Biochemist: Which surface does this 81-residue minibinder cover on its target, a DinB family protein from Planctomycetota?

Target: MNRALIDALVRAWDDQRGYAHRLVADLSDADMLAQPVRGVVMNHPAWILSHLTAYATVFSAILREEPVQDPADHPHGRNSRPLDDPGAYLPKDELVATFTASYDEVAELMRTVDPAIFDRDAPLERWRERFPRIADVAVQLTVKHMATHLGQLSAWRRAGGRPPV

Starting binder: SSSDSEGGYEIFEVEFEDDDGQTLIQVIINIKDKELKDEVLKMAEEKVDEIREKYKVKEVTMEVGENEKGYFVVVIEFVIE

In silico complex, binder last:
Amino acid sequence: MNRALIDALVRAWDDQRGYAHRLVADLSDADMLAQPVRGVVMNHPAWILSHLTAYATVFSAILREEPVQDPADHPHGRNSRPLDDPGAYLPKDELVATFTASYDEVAELMRTVDPAIFDRDAPLERWRERFPRIADVAVQLTVKHMATHLGQLSAWRRAGGRPPV
Amino acid sequence: SSSDSEGGYEIFEVEFEDDDGQTLIQVIINIKDKELKDEVLKMAEEKVDEIREKYKVKEVTMEVGENEKGYFVVVIEFVIE
Repeated sequence: MNRALIDALVRAWDDQRGYAHRLVADLSDADMLAQPVRGVVMNHPAWILSHLTAYATVFSAILREEPVQDPADHPHGRNSRPLDDPGAYLPKDELVATFTASYDEVAELMRTVDPAIFDRDAPLERWRERFPRIADVAVQLTVKHMATHLGQLSAWRRAGGRPPV
Repeated sequence: SSSDSEGGYEIFEVEFEDDDGQTLIQVIINIKDKELKDEVLKMAEEKVDEIREKYKVKEVTMEVGENEKGYFVVVIEFVIE
């Protein structure tokens, strides 16, 4: 992966972080955990930001060449569901600050790492069938994974009758 | 996505990939005018048929609820092969 492509991924990453901020800007602490449709369970904003933060933390560990916690084992990771317990999540301002800090750290690491790291094997064996190299993981996490969950957040807003952002 | 708030309902559609790379389509229908509920539920069934013609659908779920504004909300999720 060359530097020009890395810079493009960082731009998309930063742009989507800004979108995430806009999607939650009008929400109270209570709104962050709300299920807007009675009888329907949706991924709510507190879970979505916690989930994105967990994956950003995993990506930072990959970029630092540190041991990687499998997201399947993270309380807000691959196997988690949106909980209705406020104690399961940080309050809104702390959650947004933690999300932002994790995203800023990934962006800084991507700007500074040796591009040769992206040619190495993905660190988790269960990823390698779909994401054989760190470059494949990077594209998944900076583009597809975030777009998926911001789409869910947008759908959550619309189901509650909120305007688009 | 699309919306028609002037007709007493609105439809929002989004396509995305989940964490496992599986394509999902989610359709949210807010029924603002309760008199339209039966008509919009019929339109929701037609939307299911439309998506099944465009895609090879592995699974579809449909749930109906009510939001804080008192609108009836239909949530349809399609898992695409």

Structural biologist: Its strands lie across the target's helical stretch from T148 to G160 and the loop around V37 to V40. The structures and outcomes here are all computed predictions, untested by experiment.

Biochemist: What do the binder mutations D20→E and K69→Y do to predicted binding?

Structural biologist: Decline. Binder D20 starts with a salt bridge to target R78, and binder K69 hydrogen-bonds to the backbone of target G161. The variant cannot be placed reliably, so neither loop mutation can be singled out.

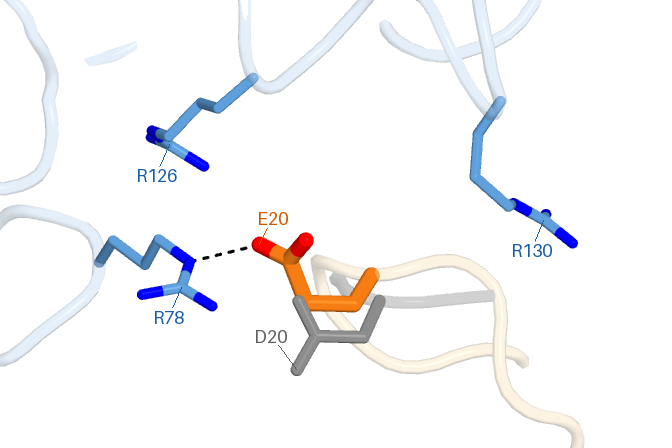
D20→E near target R78, R126 and R130, with the old side chain gray, the new one orange and target residues blue. Dashes in these pictures mark polar contacts in a single prediction; only those that persist from model to model count as bonds in the text.

Biochemist: What do you predict for target engagement with G65→F and N67→I?

Structural biologist: Probably weaker engagement. G65 grazes the target's V37 loop, where a ring may not fit, and isoleucine cannot reproduce N67's hydrogen bond to the backbone of target A159. Both are inferences, since the variant's pose is uncertain.

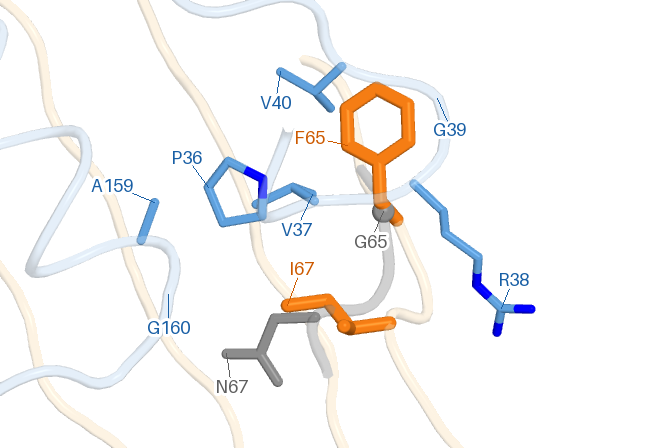
G65→F and N67→I laid onto the earlier pose, near target V37, R38, A159 and G160.

Biochemist: Do Q26→Y and N67→W impair binding?

Structural biologist: Yes, predicted binding is impaired. Q26 only brushes target M42 and A155, while N67 lies against target G160. No dependable pose emerges, though added bulk or the loss of N67's amide could be responsible.

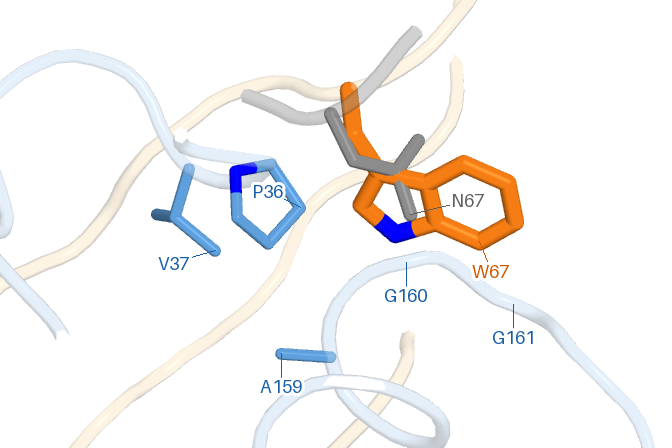
N67→W beside target P36, V37 and A159 to G161.

Biochemist: Weaker or stronger with E66→G and N67→Y?

Structural biologist: Weaker, by prediction, with no clear pose. E66 holds target R38 through a salt bridge and a backbone hydrogen bond. Glycine removes the charge and may loosen the strand, while N67's amide is again missing.

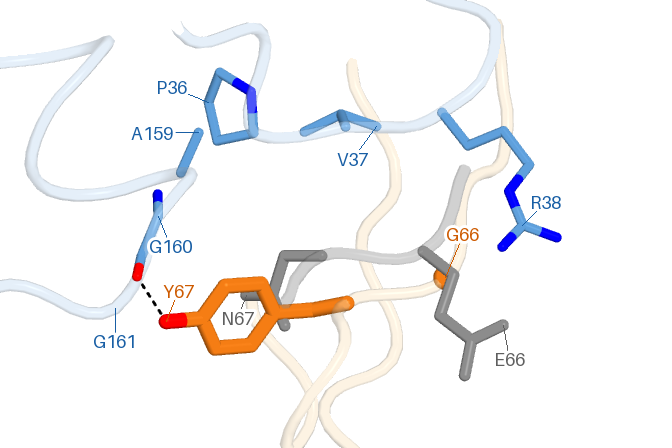
E66→G and N67→Y near target V37, R38, A159 and G160.

Biochemist: Do V14→I and Q26→E give better affinity than the best design so far?

Structural biologist: No, about equal predicted affinity. Isoleucine rests against target G151, which valine hardly reaches, and glutamate skims target M42 and A155 as glutamine does. The starting design stays.

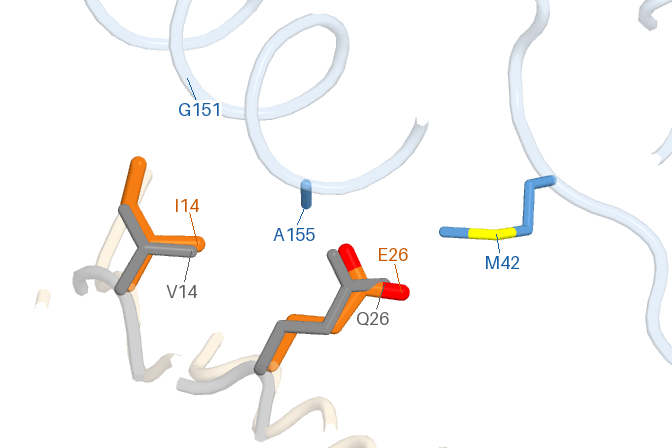
V14→I and Q26→E with target M42, G151 and A155.

Biochemist: Is it a worse binder after S3→A and E63→K?

Structural biologist: No, it is expected to bind about the same. Position 3 makes no lasting target contact either way. K63 settles against target V40, which E63 only grazes, without evident benefit.

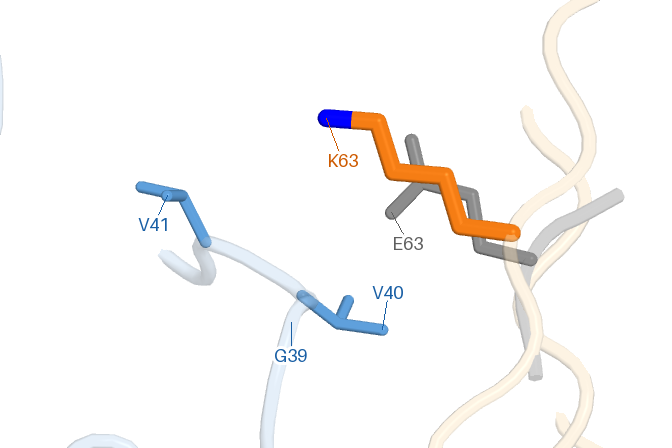
E63→K beside target G39, V40 and V41.

Biochemist: A verdict on the predicted effect of E66→G with V73→Y?

Structural biologist: Decline. V73 nestles against target V37 and A159, a hydrophobic spot that may be too tight for tyrosine, and glycine again gives up the salt bridge to target R38. The variant's placement is too uncertain to confirm either idea.

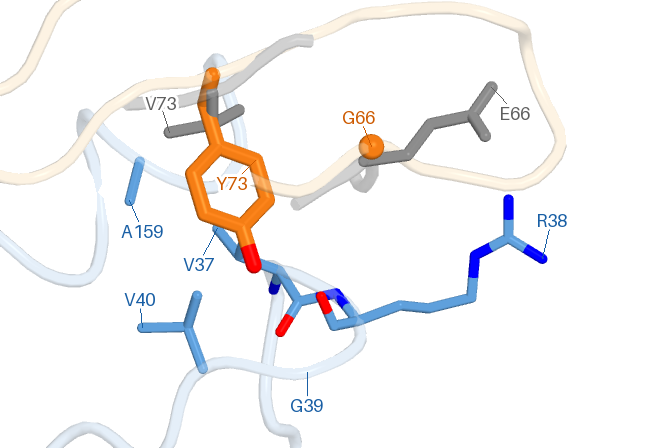
E66→G and V73→Y laid onto the earlier pose, near target V37, R38 and A159.

Biochemist: How should V14→Y and Q26→L affect engagement?

Structural biologist: Probably far stronger engagement, making this the best design so far. Where valine hardly reaches target G151, Y14 spreads over G151, S154 and A155 and hydrogen-bonds to S154. These small helix residues plausibly leave room for a ring. L26 only brushes target A155, though this step cannot separate the mutations. Meanwhile, binder F12 gives up S154 and A155, and binder E10 loses its salt bridge to target R158.

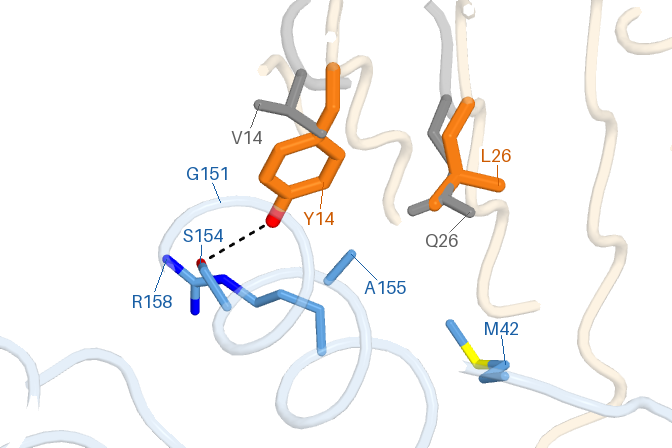
V14→Y and Q26→L with target M42, G151, S154 and A155.

Biochemist: On that background, do L26→V and E63→Q impair binding?

Structural biologist: Yes, modelled binding suffers. The shorter V26 loses leucine's light touch on target A155. Q63 keeps E63's contact with target V40 and adds a hydrogen bond to the backbone of G39, so the contacts do not readily explain the decline.

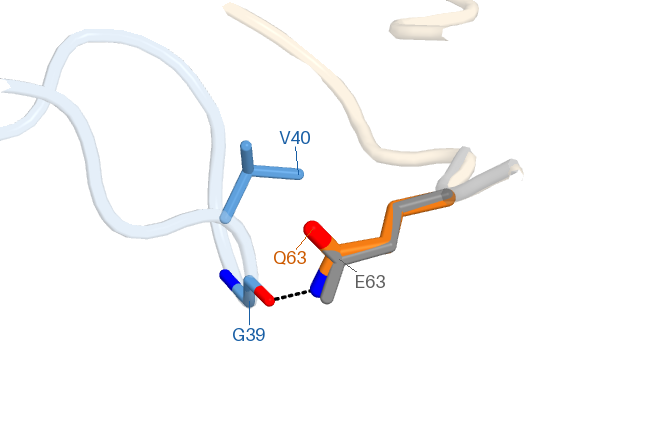
E63→Q beside target G39 and V40.

Biochemist: Weaker or stronger with F12→Q and N30→Q?

Structural biologist: Far weaker, in the prediction. Q12 still lies against target R158, and Q30 still hydrogen-bonds to its backbone. Binder E10 regains its salt bridge, but binder Y14 loses its hydrogen bond to target S154. Perhaps the aromatic ring or the shorter amide helps seat this part of the sheet.

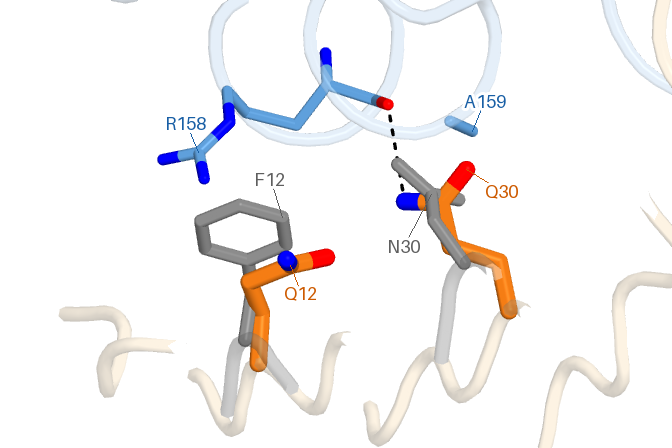
F12→Q and N30→Q with target R158 and A159.

Biochemist: Do E17→I and E66→L improve affinity over the best design so far?

Structural biologist: No, computed affinity is poorer. Both positions keep their backbone hydrogen bonds, to target T148 and R38 respectively. However, isoleucine forfeits E17's salt bridges to target R130 and K144, suggesting that this basic patch prefers an acidic partner.

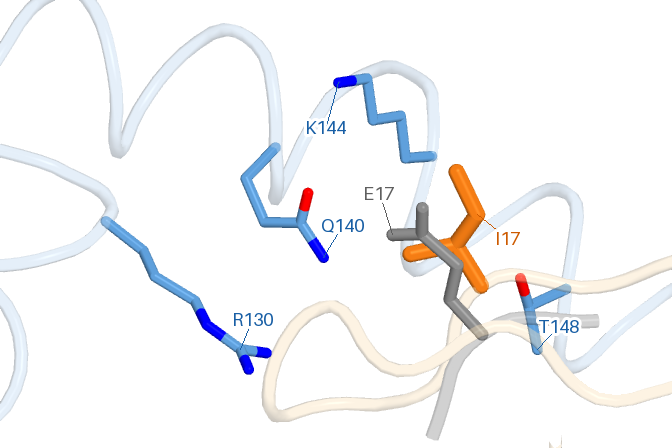
E17→I among target R130, Q140, K144 and T148.

Biochemist: Is it a worse binder after Y14→V and Y71→G?

Structural biologist: Yes, it is predicted to bind far worse. V14 merely grazes target G151, and binder F12 returns to target S154 and A155, apparently a poor substitute for tyrosine. G71 loses a faint contact with target G161 and might also destabilize its own strand.

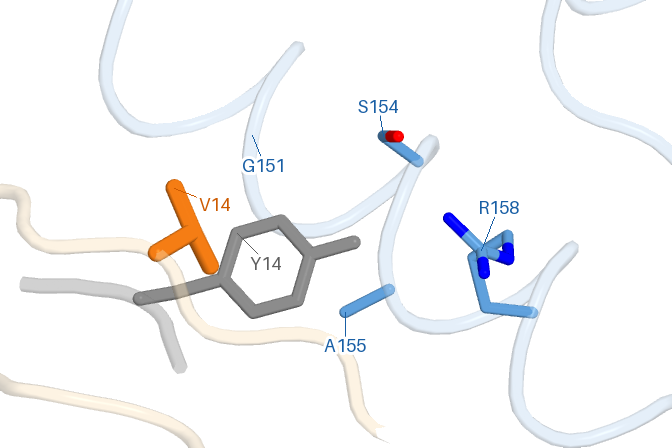
Y14→V with target G151, S154, A155 and R158.

Biochemist: What is predicted for binding with F16→L and Y71→W?

Structural biologist: Improvement, so both join the best design so far. W71 rests against target G161, which tyrosine only skims. L16 keeps phenylalanine's contact with target T148 but leaves G151 and Q152. Binder L26 and I28 now meet target A155, and binder Y14 hydrogen-bonds to its backbone. A closer fit there may outweigh the losses, which include binder E17's salt bridge to target R130.

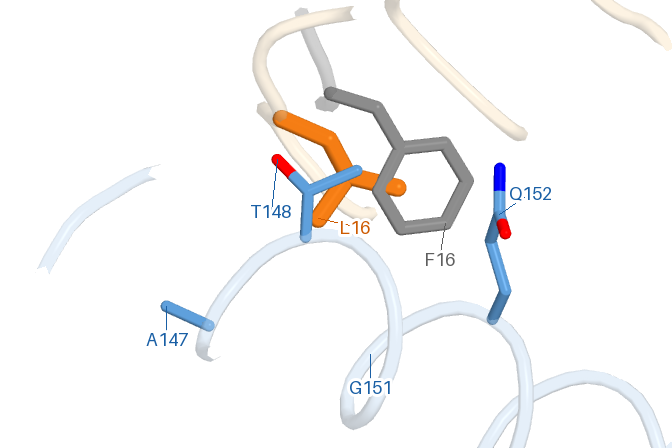
F16→L beside target A147, T148, G151 and Q152.

Biochemist: What do you expect for engagement with T23→P and F78→T?

Structural biologist: Probably no change. Neither position has a persistent target contact before or after, and the mutations are not kept.

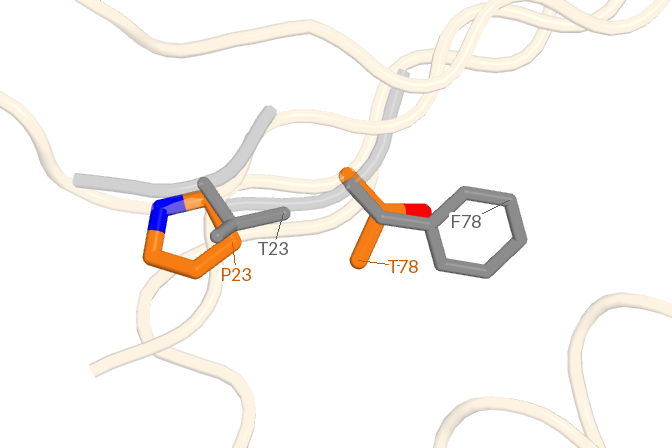
T23→P and F78→T, with no target residue close enough to draw.

Biochemist: Do D4→N and Y14→V impair binding?

Structural biologist: Yes, predicted binding is impaired. Position 4 has no stable target contact in either form, while V14 loses tyrosine's packing and hydrogen bonds along the target helix. That points to Y14 as the likelier cause.

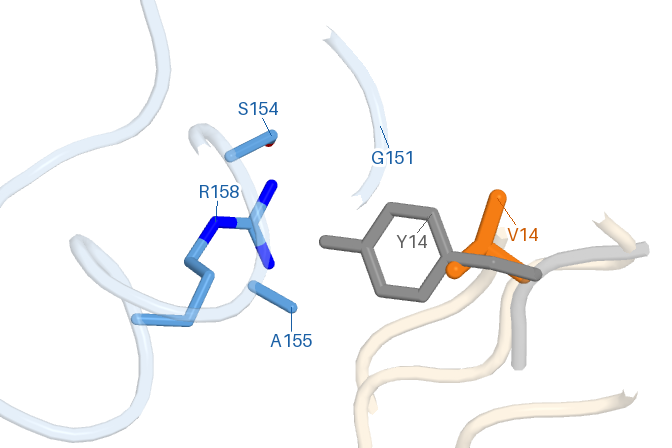
Y14→V near target G151, S154, A155 and R158.

Biochemist: Which design is best overall?

Structural biologist: The one carrying V14→Y, F16→L, Q26→L and Y71→W. It is predicted to bind far better than the start, with a confidently modelled interface.

Final binder: SSSDSEGGYEIFEYELEDDDGQTLILVIINIKDKELKDEVLKMAEEKVDEIREKYKVKEVTMEVGENEKGWFVVVIEFVIE

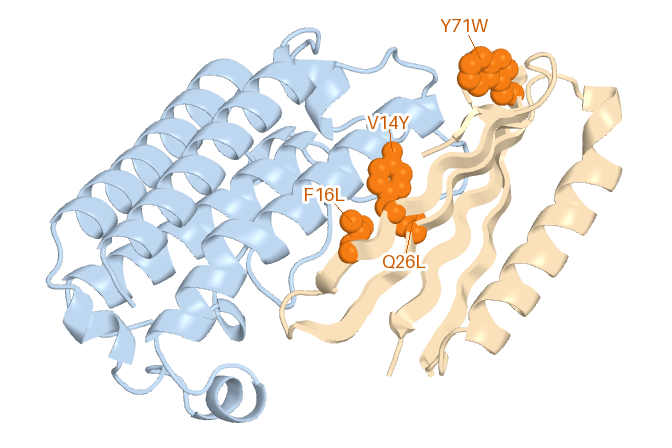
The whole final complex, with the target pale blue, the binder pale orange and side chains that differ from the start as orange spheres.

Biochemist: So what does this target want from a binder?

Structural biologist: The predictions favor a tyrosine at binder position 14, covering target G151, S154 and A155 and offering hydrogen bonds. Around it, they favor hydrophobic binder residues: F12 against target R158, L16 against T148, L26 and I28 against A155, V73 against V37 and A159, and W71 against G161.

The favored polar groups are binder E17 near target K144, D19 hydrogen-bonding to target H51, Y55, H145 and H149, D20 pairing with target R78, and the short amides N30 and N67 reaching the target backbone. Binder E66 ties its strand to target R38, backbone to backbone.

They disfavor shrinking Y14, making F12 polar, removing E17's charge, placing glycine at binder positions 66 or 71, and putting bulky side chains at 65, 67 or 73. Because every step pairs two mutations, each preference for a single position remains an inference.